Scientist: The target is a bacterial DNA-binding protein of the MmcQ/YjbR family: MTTREEALAYCLTFPNVYQDAPFHDDNWQLARYKKNKKTFALVYERGGSIWVNVKVAPEWRDFWRQTYEAVIPGWHQNKEHWNTIILDGSVPENDIKRMIAESYDLIVGKAARKTVRKTKKIVQD

The starting binder is a nanobody, numbered sequentially rather than by an antibody scheme: QLQLVESGGGLVQAGGSMRLSCAASRNIVNFALGWHRQAPGKQRELVAKIIFDDTSYADSVKGRFTISRDNTKNTVYLQMNSLKVEDTAVYYCAADPLDYDPQYWGQGTQVTVSS

Where does it sit?

Colleague: Across target loops bearing F23, D25, W28, K37 and H76, and strands bearing Y18 and R32. However plausible, all the structures and binding effects here are predictions, not measurements.

Scientist: So if I introduce L33M and Y100I into the binder, does binding go down?

Colleague: Yes, predicted binding drops sharply. L33 in CDR1 only grazes target F23, while Y100 in CDR3 hydrogen-bonds through its backbone to target R32. The mutant has no reliable pose, and neither swap can be blamed alone.

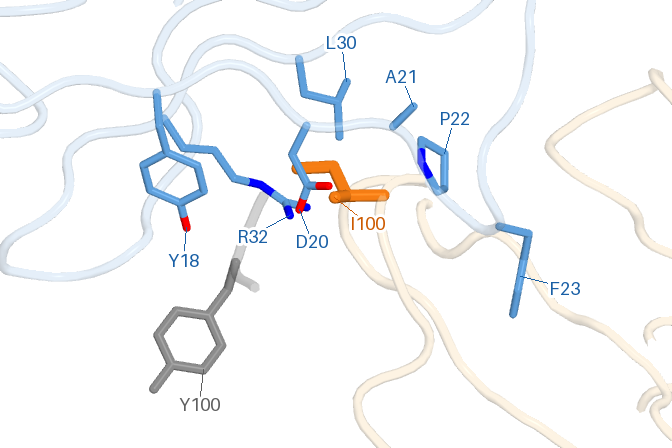
Y100I overlaid on the earlier pose, with the old side chain gray, the new orange, and target residues including F23 and R32 blue. Each close-up shows one of several predicted models, with close polar atoms joined by dashes; the description keeps to bonds found in a majority of the models.

Scientist: Does D53E reduce the binder's hold?

Colleague: No, the predicted hold becomes much firmer. In CDR2, D53 merely brushes target W75, whereas glutamate forms a salt bridge with target R46, probably thanks to its longer reach. Binder L98 also gains a backbone hydrogen bond to target R32. This becomes the working design.

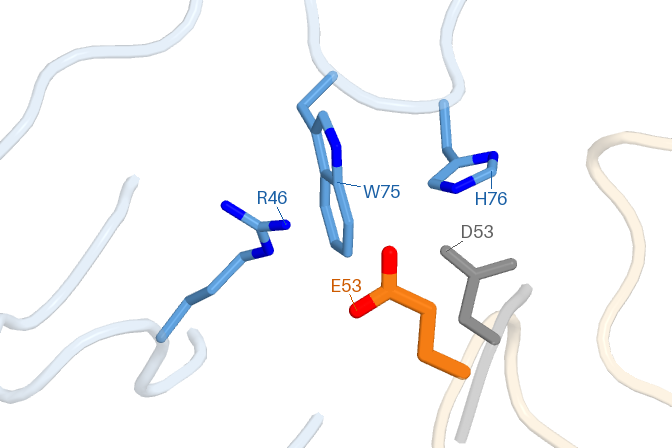
D53E with target R46, W75 and H76.

Scientist: Does the D101Q mutant bind more tightly than the working design?

Colleague: No, predicted binding is far weaker. D101 in CDR3 forms a salt bridge with target R32 and hydrogen bonds with target Y18 and K37, though it lies near the target's negative D20. With glutamine, there is no dependable pose to explain the loss.

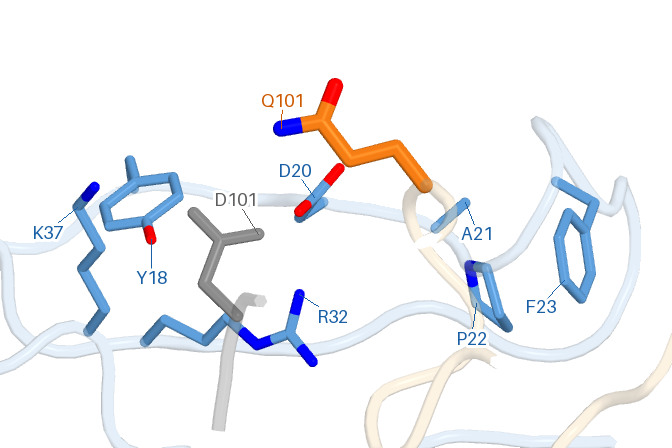
D101Q overlaid on the earlier pose, with target Y18, D20, R32 and K37.

Scientist: If I introduce A95Y, does binding go down?

Colleague: Yes, it is predicted to fall steeply. A95 in CDR3 scarcely reaches target F23. No convincing pose emerges with tyrosine, whose ring may simply lack room.

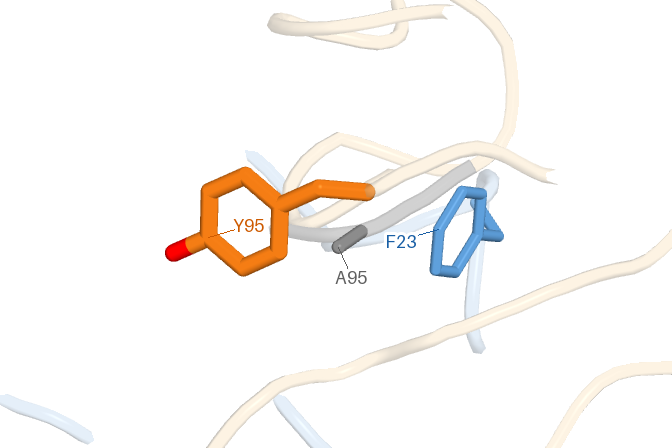
A95Y overlaid on the earlier pose, beside target F23.

Scientist: Does T55P loosen the hold?

Colleague: No, the computed hold is firmer, and the swap stays. Neither residue at this CDR2 position keeps contact with the target, but binder V29 gains a backbone hydrogen bond to target H76. Proline restricts the backbone, so it may help by shaping the loop.

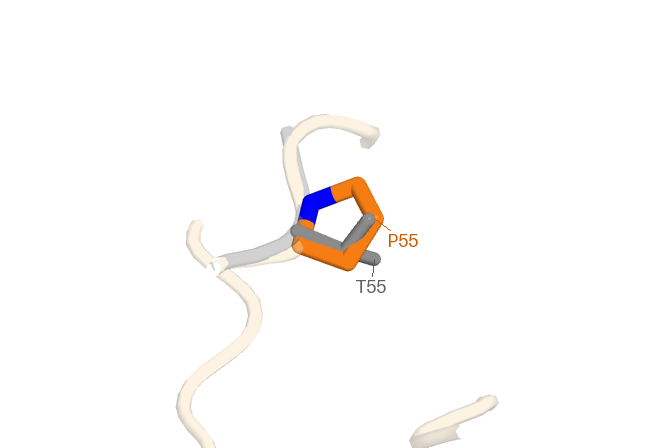
T55P, with no target residue close enough to draw.

Scientist: Does the A32V mutant bind more tightly?

Colleague: No, modelled binding is much weaker. A32 in CDR1 rests against target F23, and valine leaves no trustworthy pose. Its branched side chain probably crowds the ring.

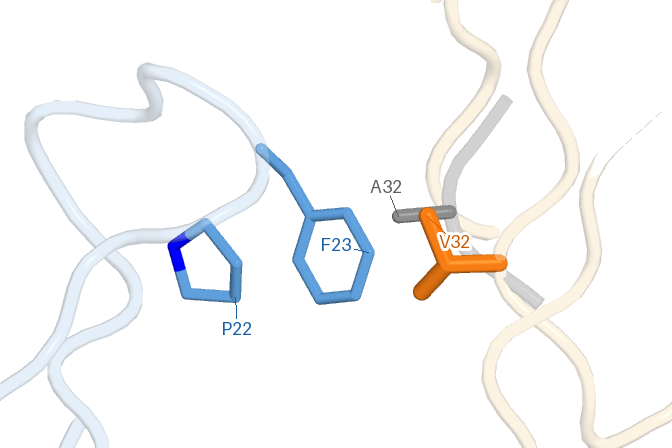
A32V with target P22 and F23.

Scientist: If I introduce D101Q now that P55 is present, does binding go down?

Colleague: Yes, predicted binding drops. Glutamine hydrogen-bonds to target Y18, D20 and K37, but loses the salt bridge to R32. Binder Y100 also loses its bond to target R32, and binder F52 its contact with target W75. Together these losses may outweigh the relief of charge repulsion.

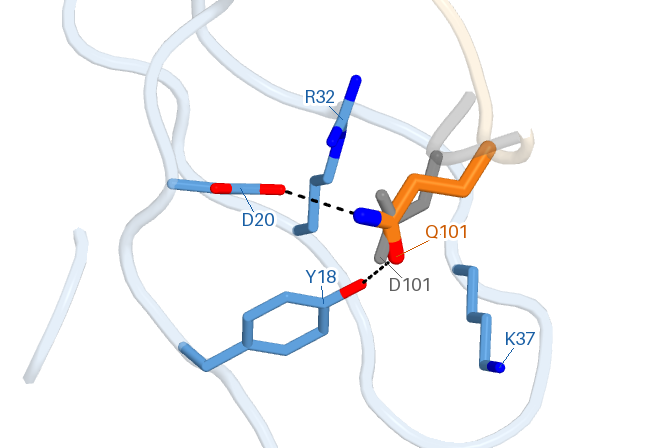
D101Q with target Y18, D20, R32 and K37.

Scientist: Do D99T and D101S together reduce the hold?

Colleague: No, the predicted hold strengthens, and both join the working design. In CDR3, T99 keeps the backbone bond to target T39 and adds packing against target W82. S101 retains only the backbone bond to target K37, and some binder contacts with target W75 and H76 disappear. New packing and less repulsion near target D20 may compensate, but neither swap earns the credit alone.

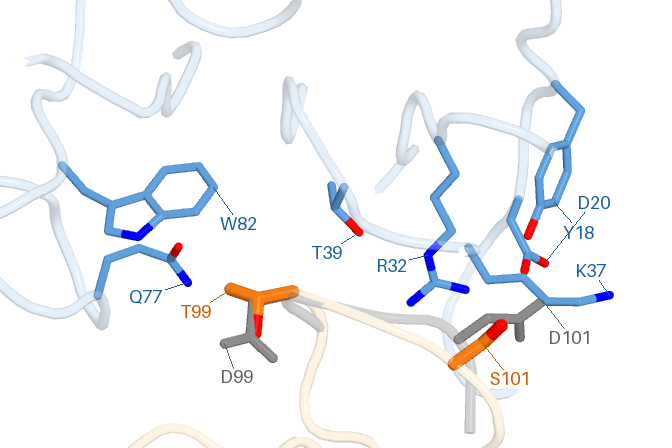
D99T and D101S with target D20, R32, K37, T39 and W82.

Scientist: Does the F52V mutant bind more tightly than that design?

Colleague: No, binding is predicted to weaken. Both residues touch target W28 and H76 from CDR2, but valine probably covers those rings less well than broad, flat phenylalanine.

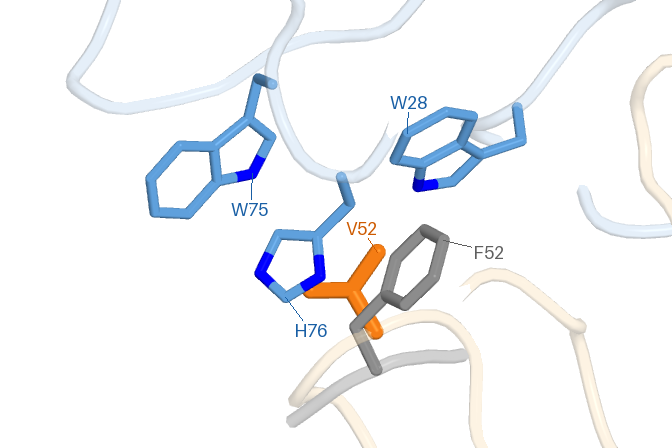
F52V with target W28, W75 and H76.

Scientist: With L33V, does binding go down?

Colleague: No, predicted binding holds about steady. Valine, like leucine, only skims target F23, so the difference in size seems to matter little. The working design keeps leucine.

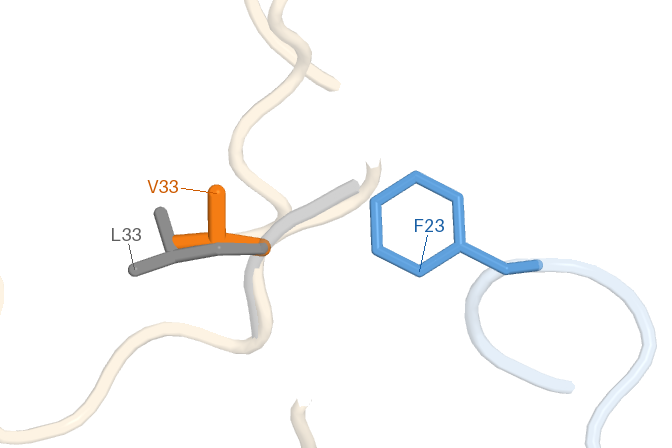
L33V beside target F23.

Scientist: Does A94E reduce the hold?

Colleague: Yes, the expected hold is greatly reduced. A94 in CDR3 lies against target F23, and the mutant finds no reliable pose. Burying a larger, charged group beside that nonpolar ring is likely costly.

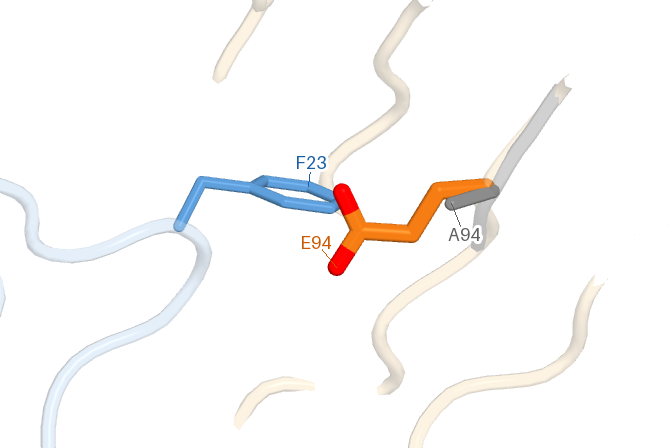
A94E overlaid on the earlier pose, beside target F23.

Scientist: Does the G34D mutant bind more tightly?

Colleague: No, computed binding is far weaker. G34 in CDR1 lightly touches target F23, and aspartate gives no credible pose. Glycine has no side chain, so space may be scarce here.

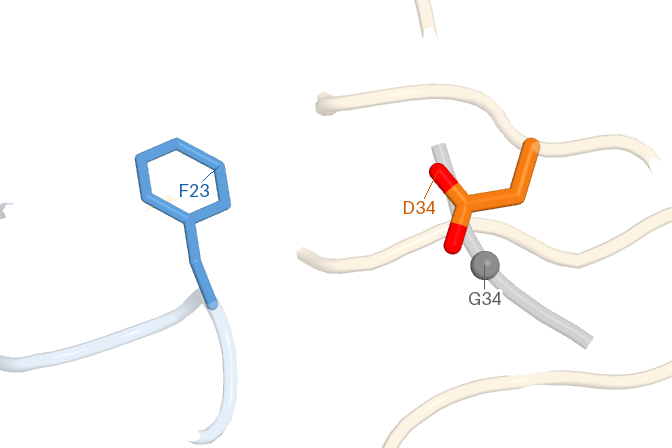
G34D beside target F23.

Scientist: If I introduce N30L, does binding drop?

Colleague: No, it stays about level in the prediction. Either side chain lies against target H76 and Q77, suggesting this CDR1 position tolerates both polar and nonpolar groups. N30 stays.

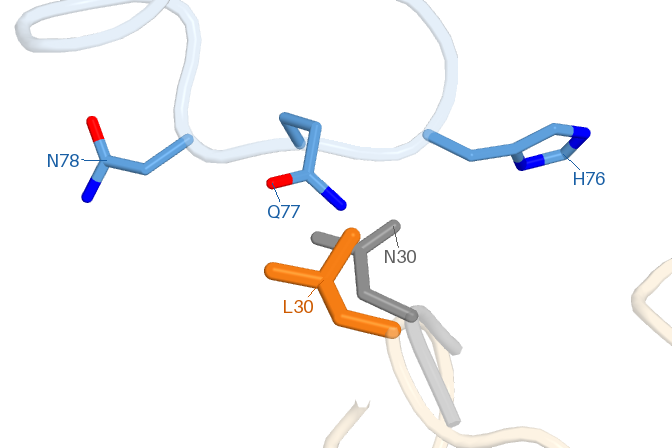
N30L with target H76, Q77 and N78.

Scientist: Does S101M weaken the hold?

Colleague: No, the modelled hold is essentially unaffected. Methionine packs against target R32 and K37, but the backbone bond to K37 goes, as does binder Y100's bond to R32. Contacts with target W75 and H76 return, so gains and losses may cancel. S101 stays.

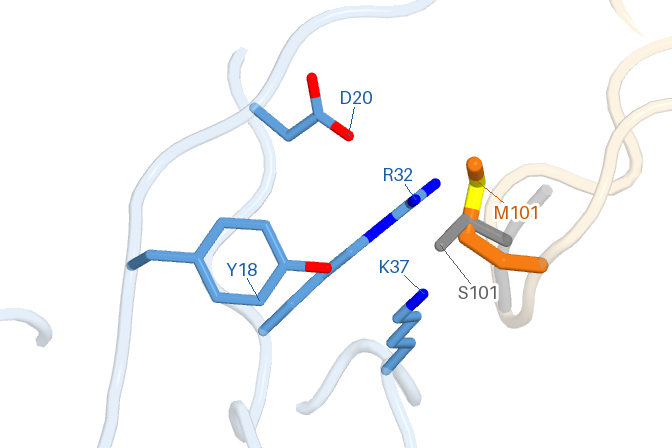
S101M with target Y18, D20, R32 and K37.

Scientist: Does the mutant with G34M and K49N bind more tightly?

Colleague: No, predicted binding is much weaker. M34 presses on target F23, while binder H36 and A94 lose contact with it. In CDR2, N49 trades lysine's salt bridge with target D25 for a hydrogen bond to the backbone of target H24. Crowding, the lost charge pair or both could be responsible.

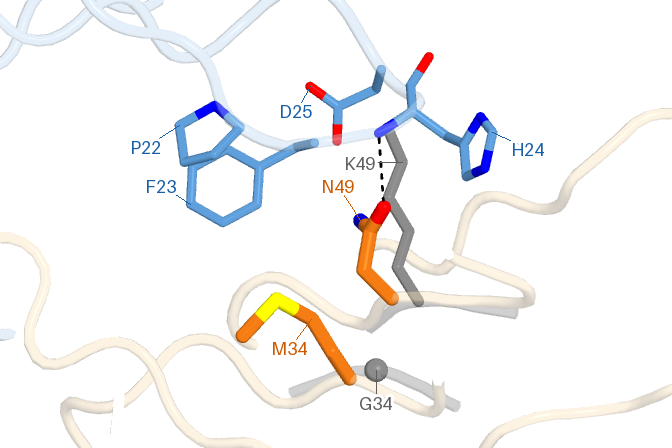
G34M and K49N with target F23, H24 and D25.

Scientist: With I51R, does binding go down?

Colleague: Yes, it is predicted to drop. Arginine keeps this CDR2 position's packing against target D25 and W28 and even adds a salt bridge to D25, while binder L98 loses touch with target L42. The contacts don't clearly explain the result.

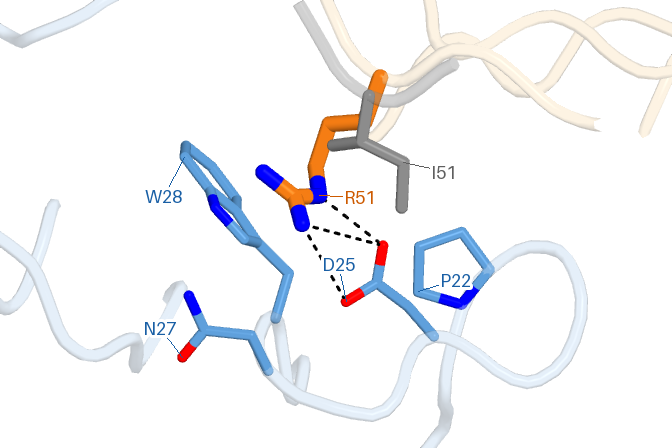
I51R with target P22, D25, N27 and W28.

Scientist: Do G34A and A94M together reduce the hold?

Colleague: Yes, the computed hold falls greatly. Both new side chains meet target F23, but binder L46 loses that ring, and binder D96 loses its contact with target P22 and its salt bridge to target R32. Added bulk from either swap may unseat the binder.

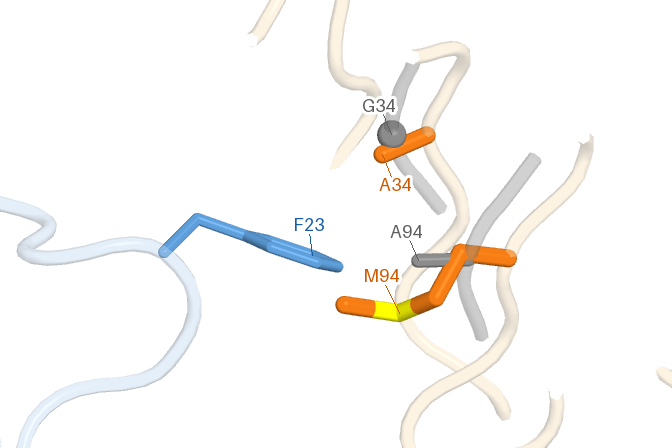
G34A and A94M beside target F23.

Scientist: Which design ranks best overall?

Colleague: The one carrying D53E, T55P, D99T and D101S, with a confidently modelled interface and far better predicted binding than the start: QLQLVESGGGLVQAGGSMRLSCAASRNIVNFALGWHRQAPGKQRELVAKIIFEDPSYADSVKGRFTISRDNTKNTVYLQMNSLKVEDTAVYYCAADPLTYSPQYWGQGTQVTVSS

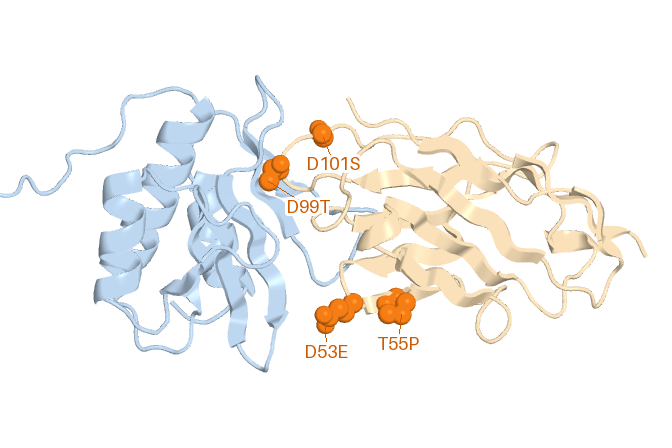
The final complex, with the target pale blue, the binder pale orange, and side chains that differ from the start as orange spheres.

Scientist: So what does this target want from a binder?

Colleague: The predictions favor a snug pocket for target F23, lined by binder A32, H36, L46, K49, A94, D96 and Q103, with small residues at 32, 34, 94 and 95. Around it, they favor nonpolar I51 and aromatic F52 against target W28, and charge pairs from binder K49, E53 and D96 to target D25, R46 and R32, respectively. Proline suits binder position 55. Binder residues 98 to 101 supply backbone hydrogen bonds, with threonine at 99 and serine at 101 favored as a pair.

The predictions argue against bulk or negative charge at those small pocket positions, valine at 52, glutamine at 101 and, despite its extra salt bridge, arginine at 51.